# An antibody Fv against a Lachnospiraceae DUF3168 protein

The target was a DUF3168 domain-containing protein from Lachnospiraceae.

Target sequence: MKTAEQAIHDCLWKYLAAKLPVYESRPMKDVGYPFGDFEDFSTGYLATKGRALPQITVNLNIWDKHEKRSNVSAICSHLMDYARGLEKAYGYEVSLRISDSTFTINEDRTVTPSIWRGMVSLVFDIL

Starting Fv, with heavy (HC) and light (LC) chains each numbered sequentially: VH: QITLKESGPTLVKPTQTLTLTCSFSGFSATDDNFVVGWIRQPPGKALEWLALITSYDTKQHTTSLKTRLTISKDTSKNQVVLTMTNMDPVDTATYYCARLFINVVTGSDTIDIWGQGTTVTVSS VL: ELVLTQPPSVSAAPGQKVTISCSGSSSSLGGSDISWYQQLPGTAPKLLIYDDDERPSGIPDRFSGSKSGTSATLGITGLQTGDEADYYCGTRDIRKRVYVFGGGTELTVL

Modelled complex:
């Protein structure tokens, strides 16, 4: 049986891997573009009176070439839509906390030509 | 109604480059779930997957032919183009354009809509 | 690398049941969703079963799919002469990120 963190990871992995190469961490060699990678997952707990409810935070990146900023924007936007519609993950009841979930698009100028990075942070409540 | 139709030469000579075009309608290359690919079938033989392209311009190619295959799309024309270099008589086949349906909930993928196919003969 | 093995041919009389197997070369088949395709003589293939056991709209329920362990099975009941075709299983090879077909099975209805 999967943990809630693993269940969310596997749903996000399946969604993204259908559309682009996805890696558990940023590849150390050039794998071409576009691609996605996961940074970290954390399990926190929302304390309520007498209970602690699991909350999963997922951080990941979408990368593409200098001329492909609009592609990064589209991938991140569609990923948010997918995550917003996700209600079950391998038997867990889940809900995206929209107010705590974001993406930002940054230019990475450490290489030439520069590349685009979509930094995505998703927060899921486990019901 | 979703359709895909293959077009291109029916006869090429050995060593020439084959260019096939898939014209599709009823869906868009900008759709999040857009995936179109190519499959071939030599006469009397099994299906062989060749390549695919996604809305995000991600490409995959069968390993044995990777250096010979190029796949691209023209979003404004609703077309996907396959180019295969250094044709040989063993590449004689019916070439199919097809759409892959990706179930984003389960992560499964299938080839749900097939074109009618175009037969390409490689001969002198 | 994943290889899907099918029997080269099967046959049965009209009205009978037939099964067509699709065996994976590794245990990873159990984690992959299997599709089945029907190719009638002289035509393009058509999707028959997806997600191991789901039928697209328009496919009659006498076609069924199942998967157990490293093997998937297409079942056809109430065989008709119009079912004479080649049948292919297919799936994604997760490790290679490519799609794989079985070698195909020729069904003859006697």
């Amino acid at each position: 049986m999967k943990t809630a963190e693993q269940a969310i990871h596997d749903c996000l992995w399946k969604y993204l891997a259908a559309k682009l190469p996805v890696y558990e961490s940023r590849p150390m060699k050039d794998v071409g573009y576009p691609f996605g990678d996961f940074e970290d997952f954390s399990t926190g707990y929302l304390a309520t009176k007498g209970r602690a409810l699991p909350q999963i935070t997922v951080n990941l990146n979408i990368w593409d070439k200098h001329e492909k900023r609009s592609n990064v924007s589209a991938i991140c936007s569609h990923l948010m839509d997918y995550a917003r519609g996700l209600e079950k993950a391998y038997g867990y009841e889940v809900s995206l906390r929209i107010s705590d979930s974001t993406f930002t698009i940054n230019e990475d100028r450490t290489v030439t030509p520069s590349i685009w990075r979509g930094m995505v942070s998703l927060v899921f409540d486990i019901l | 109604q979703i359709t895909l139709k293959e077009s291109g030469p029916t006869l090429v000579k050995p060593t020439q480059t084959l260019t096939l075009t898939c014209s599709f309608s009823g869906f868009s290359a900008t759709d999040d779930n857009f995936v179109v690919g190519w499959i071939r079938q030599p006469p009397g033989k099994a299906l062989e997957w060749l390549a695919l392209i996604t809305s995000y311009d991600t490409k995959q190619h069968t390993t044995s032919l990777k250096t010979r295959l190029t796949i691209s799309k023209d979003t404004s024309k609703n077309q996907v183009v396959l180019t295969m270099t250094n044709m040989d008589p063993v590449d004689t086949a019916t070439y199919y354009c097809a759409r892959l349906f990706i179930n984003v909930v389960t992560g499964s993928d299938t080839i749900d809509i097939w074109g009618q196919g175009t037969t390409v003969t490689v001969s002198s | 690398e994943l290889v899907l093995t099918q029997p080269p041919s099967v046959s049965a009389a009209p009205g009978q049941k037939v099964t067509i197997s699709c065996s994976g070369s590794s245990s990873s088949l159990g984690g992959s969703d299997i599709s089945w395709y029907q190719q009638l003589p002289g035509t393009a293939p058509k999707l028959l079963i997806y997600d191991d056991d789901e039928r697209p709209s328009g496919i009659p329920d006498r076609f069924s799919g199942s998967k157990s362990g490293t093997s998937a099975t297409l079942g056809i009941t109430g065989l008709q002469t119009g079912d004479e075709a080649d049948y292919y299983c297919g799936t994604r090879d997760i490790r290679k990120r490519v799609y794989v077909f079985g070698g195909g099975t020729e069904l003859t209805v006697l």

All structures and binding outcomes described here were predicted, and none was measured.

## The heavy-chain loops and CDR-L3

The first variant was HC Y56->F + LC R97->E. HC Y56 lay against target K19, N71, A74 and I75 and hydrogen-bonded to H78, while LC R97 touched target P21. The pair yielded a binder predicted to grip far less firmly than the start. No reliable pose emerged, so the lost hydroxyl and the reversed charge both remained possible causes.

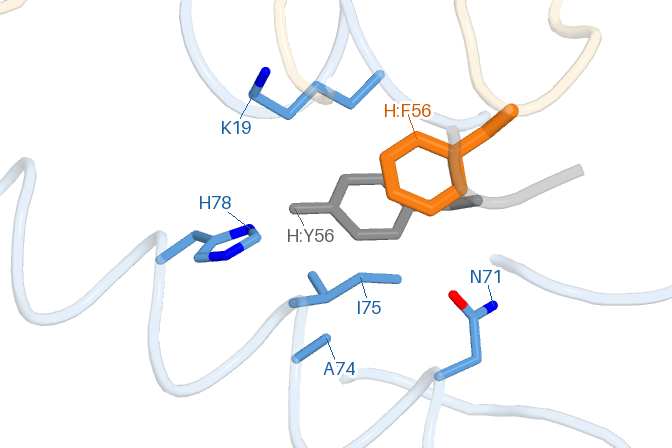
HC Y56->F beside target K19, N71, A74, I75 and H78, with the old side chain gray, the new one orange and target residues blue. Throughout, dashed lines are the polar contacts of just the one model drawn; the text counts only contacts that most of the models share.

In HC V104->Y + LC R92->F, the valine had touched target Y15 and Y82, and the arginine had no steady partner. Binding was expected to be stronger than the start's, and both replacements were kept. HC Y104 additionally reached target K19, while LC F92 made no lasting contact. Wider coverage by the tyrosine may have helped, but neither change was tested alone.

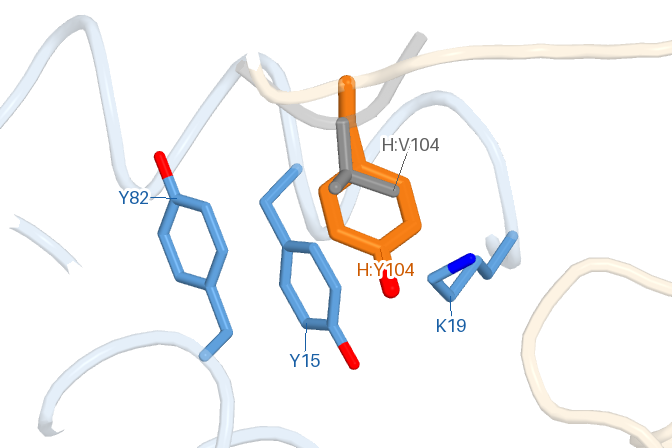
HC V104->Y with target Y15, K19 and Y82.

LC I94->F changed a residue resting on the target helix at W13, K14, A17 and A18. This variant was expected to bind more tightly than the best design so far and was carried forward. LC F94 met K14 and A17, its backbone hydrogen-bonded to W13, and LC D33 gained a salt bridge to target K14. The ring probably seated the loop better against the helix.

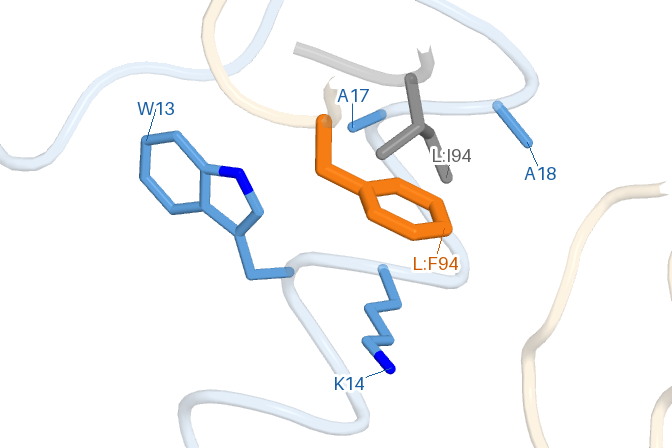
LC I94->F with target W13, K14, A17 and A18.

LC F94->Y + LC R97->K altered that ring and an arginine that now touched target A17, L20 and P21, hydrogen-bonding to the backbone of A17 and L20. Predicted binding fell sharply below that of the best design so far, with no dependable pose. Lysine may have been unable to span those backbone groups as a guanidinium can, although the added hydroxyl could also have interfered.

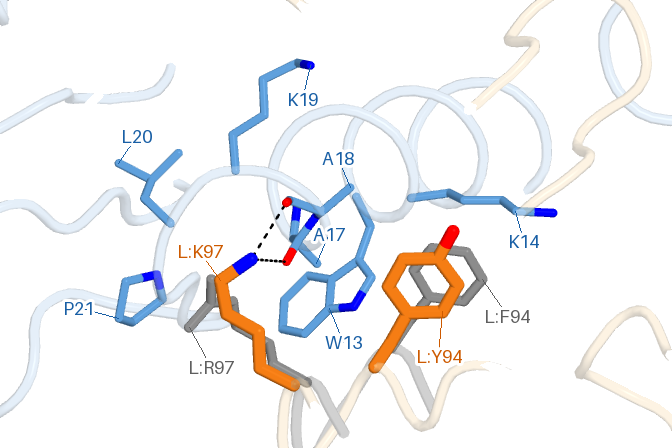
LC F94->Y + LC R97->K with target W13, K14 and A17 through P21.

HC T58->Q replaced a threonine that hydrogen-bonded to the target's K19 backbone and nestled against L20, P21 and P34. Modelled binding was severely impaired, and the threonine stayed. The complex could not be placed with confidence, but glutamine was plausibly too long for a site suited to a short hydrogen-bond donor.

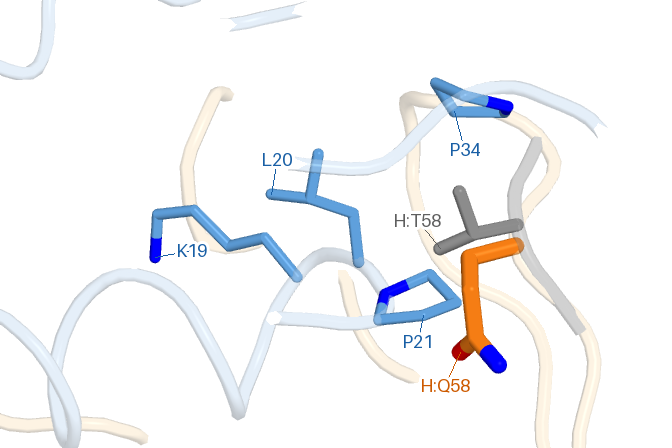
HC T58->Q with target K19, L20, P21 and P34.

## Around target K19 and Y90

In HC T54->A + LC G31->A, the threonine had touched target K19 and hydrogen-bonded to its backbone, while the glycine's backbone had bonded to target K14. The resulting binder was predicted to grip more firmly than the best design so far, and both alanines were kept. HC A54 still touched K19 without the hydrogen bond, and LC A31 met target Y90 through packing and a backbone hydrogen bond. HC V35, LC F92 and LC F94 gained contacts with target A18, A17 and W13, respectively, suggesting a closer fit along the helix.

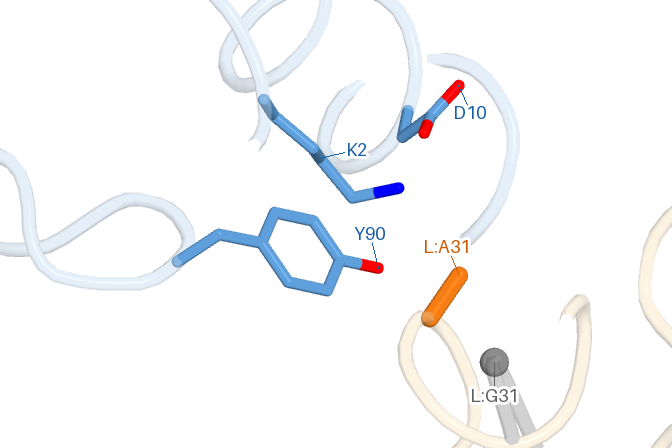
LC G31->A with target K2, D10 and Y90.

HC Y56->H + LC A31->V changed the tyrosine lying on target N71, A74 and I75 and the alanine beside target Y90. Binding was expected to be far weaker than that of the best design so far, and no trustworthy pose was found. Histidine may have covered the helix poorly, or the branched valine may have crowded Y90.

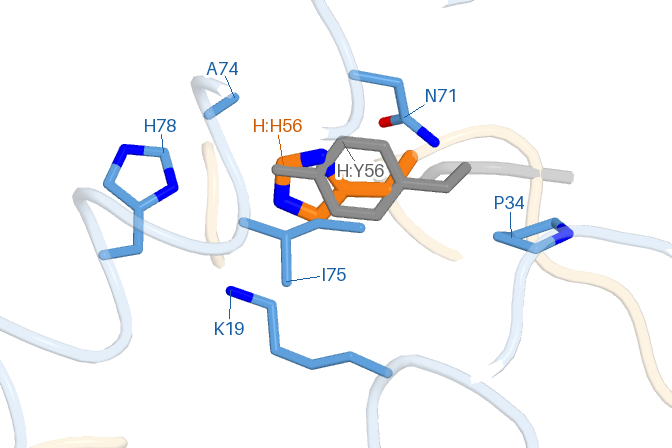
HC Y56->H with target K19, P34, N71, A74, I75 and H78.

HC Y104->E replaced a ring whose only steady partner by then was target Y15. The variant was expected to bind more tightly and became the best design so far. HC E104 hydrogen-bonded to Y15 and formed a salt bridge with target K19, though HC D32 lost its backbone bond to that lysine. A carboxylate apparently suited these polar groups better than an aromatic ring did.

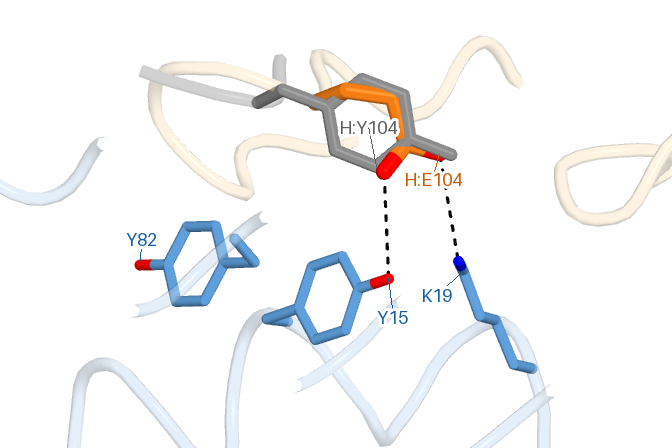
HC Y104->E with target Y15, K19 and Y82.

## The target helix from D10 to K19 and its neighbours

In HC D109->T + LC F94->W, the aspartate had only grazed target K14 and A18, while the phenylalanine lay on W13 and K14. Predicted binding rose, and both replacements were carried forward. HC T109 settled against target A18, and LC W94 extended to D10 while keeping the backbone bond to W13. HC E104 lost its salt bridge. Threonine may have suited the nonpolar A18 better than a charge did, but its share could not be separated from the indole's.

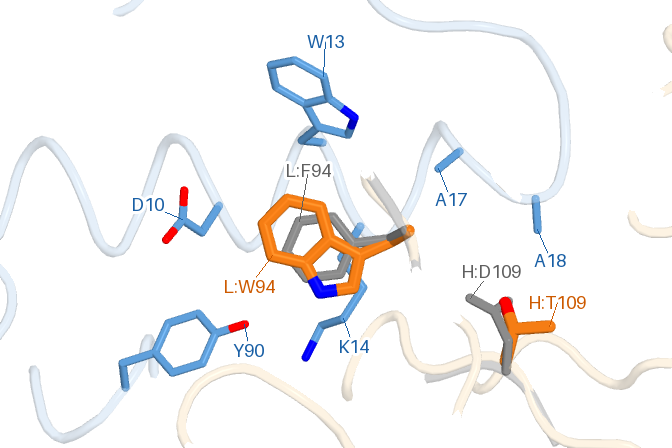
HC D109->T + LC F94->W with target D10, W13, K14, A17, A18 and Y90.

HC Y56->I + HC G107->W replaced the tyrosine contacting target P34, N71, A74 and I75 and a glycine that brushed target K14, Y15 and Y82. Computed binding was greatly impaired relative to the best design so far, leaving no credible pose. Losing the flat ring, forcing bulk into the glycine's place, or both could have been responsible.

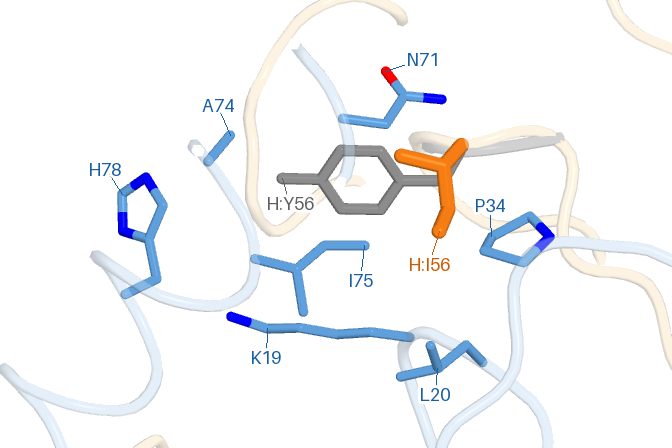
HC Y56->I, laid onto the earlier design's pose, with target residues including P34, N71, A74 and I75.

HC E104->F + LC R97->K changed the glutamate bonded to target Y15 and the arginine bonded to the backbone of target A17 and L20. This yielded a binder predicted to grip far less firmly than the best design so far, with its pose unresolved. An aromatic residue had been tolerated at HC 104, so suspicion fell more on the lysine, although it was never tested alone.

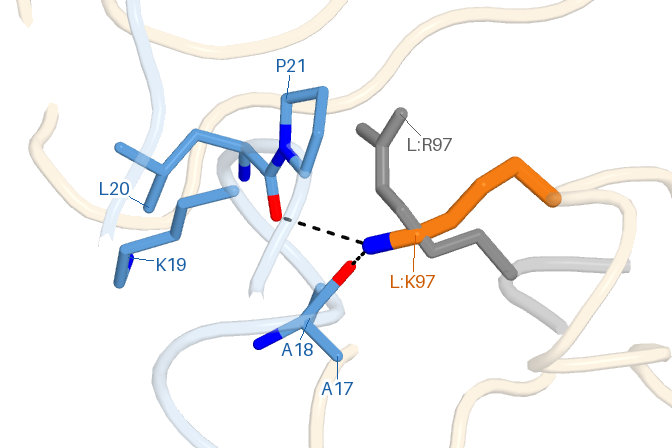
LC R97->K with target A17 through P21.

LC W94->P removed the indole lying across target D10, W13 and K14. Binding was expected to be on par with that of the best design so far, which kept its tryptophan. LC P94 retained the K14 contact and the backbone bond to W13, and LC R95 gained a salt bridge to target E24. That bridge, or a stiffer loop, may have offset the smaller contact surface.

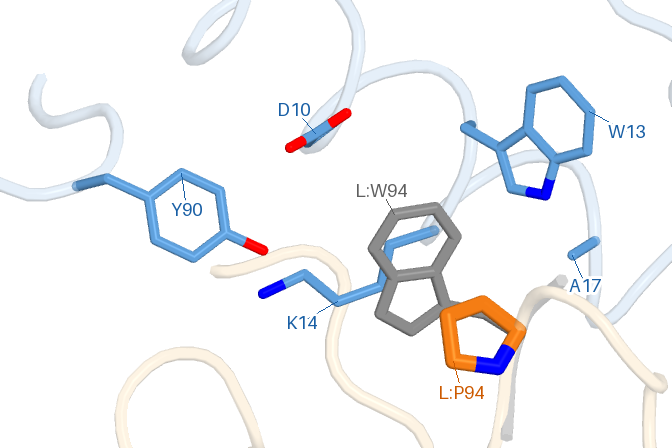
LC W94->P with target D10, W13, K14, A17 and Y90.

HC G107->Q added a side chain where glycine had skimmed target K14, Y15 and Y82. The variant was expected to bind more weakly than the best design so far. HC Q107 pressed against those same residues, but HC I102 lost contact with target Y15 and K19, and HC V35 with A18. Filling the space seemingly displaced more useful packing, despite new hydrogen bonds elsewhere to target H78.

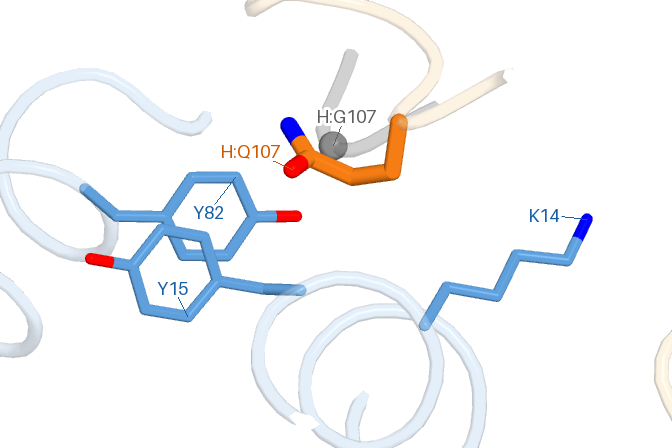
HC G107->Q with target K14, Y15 and Y82.

HC G107->Y + LC W94->N changed the same glycine along with the tryptophan covering target D10, W13 and K14. Predicted binding fell, and neither replacement was kept. HC Y107 lay on target Y15 and Y82, while LC N94 held only W13. HC D32 and HC A54 lost their packing against target K19, and HC V35 against A18. Bulk at HC 107 may again have disturbed the fit, possibly compounded by the missing indole.

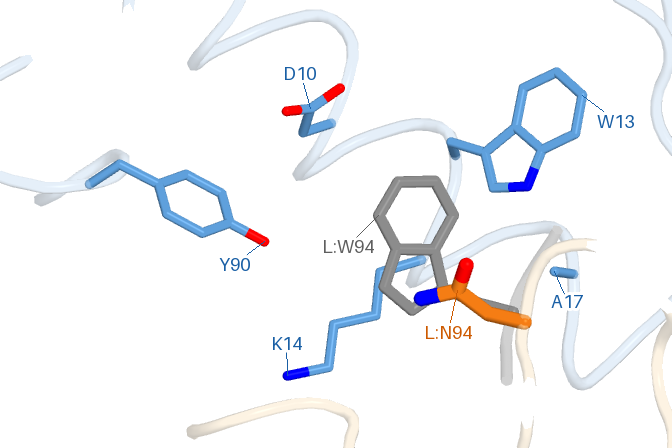
LC W94->N with target D10, W13, K14, A17 and Y90.

LC R95->K + LC R97->L replaced one arginine paired with target D10 and another holding the backbone of target A17 and L20. Modelled binding was heavily impaired compared with the best design so far. Neither new residue kept a steady contact, the pose shifted, and HC T58 lost its hydrogen bond to target K19. One or both arginines probably helped to orient the Fv.

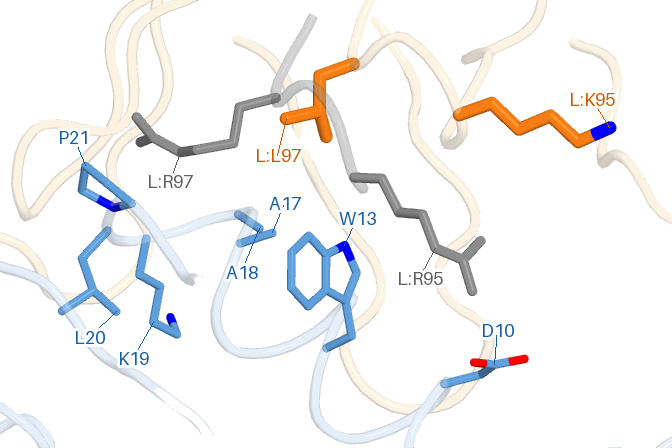
LC R95->K + LC R97->L with target D10, W13 and A17 through P21.

## The interface as a whole

The best design overall carried HC T54->A + HC V104->E + HC D109->T + LC G31->A + LC R92->F + LC I94->W and was predicted to bind far better than the start.

Its sequence: VH: QITLKESGPTLVKPTQTLTLTCSFSGFSATDDNFVVGWIRQPPGKALEWLALIASYDTKQHTTSLKTRLTISKDTSKNQVVLTMTNMDPVDTATYYCARLFINEVTGSTTIDIWGQGTTVTVSS VL: ELVLTQPPSVSAAPGQKVTISCSGSSSSLGASDISWYQQLPGTAPKLLIYDDDERPSGIPDRFSGSKSGTSATLGITGLQTGDEADYYCGTFDWRKRVYVFGGGTELTVL

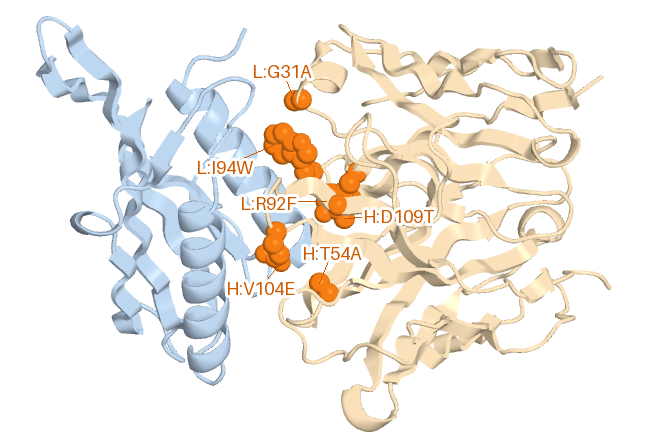
The final complex, with the target pale blue, the binder pale orange and side chains differing from the start as orange spheres.

The predictions favored a binder that followed the target helix from D10 to K19 and held the backbone at its end. That hold came from arginine at LC 97 and a short threonine at HC 58, with tyrosine at HC 56 covering target P34, N71, A74 and I75. Charges were complementary: LC R95 met target D10, LC D33 met K14 and HC D32 met K19, while glutamate at HC 104 hydrogen-bonded to Y15.

At LC 94, tryptophan and proline served about equally, both keeping a backbone bond to target W13. The favored design also had small residues at HC 54, HC 109 and LC 31 and phenylalanine at LC 92, though each arrived as part of a pair.

The predictions argued against lengthening HC T58 or enlarging HC G107, where added contacts came at the expense of existing ones. Every variant that replaced HC Y56 or LC R97 was also predicted to bind far more weakly, even with a similar side chain, although each carried a second replacement that may have shared the blame.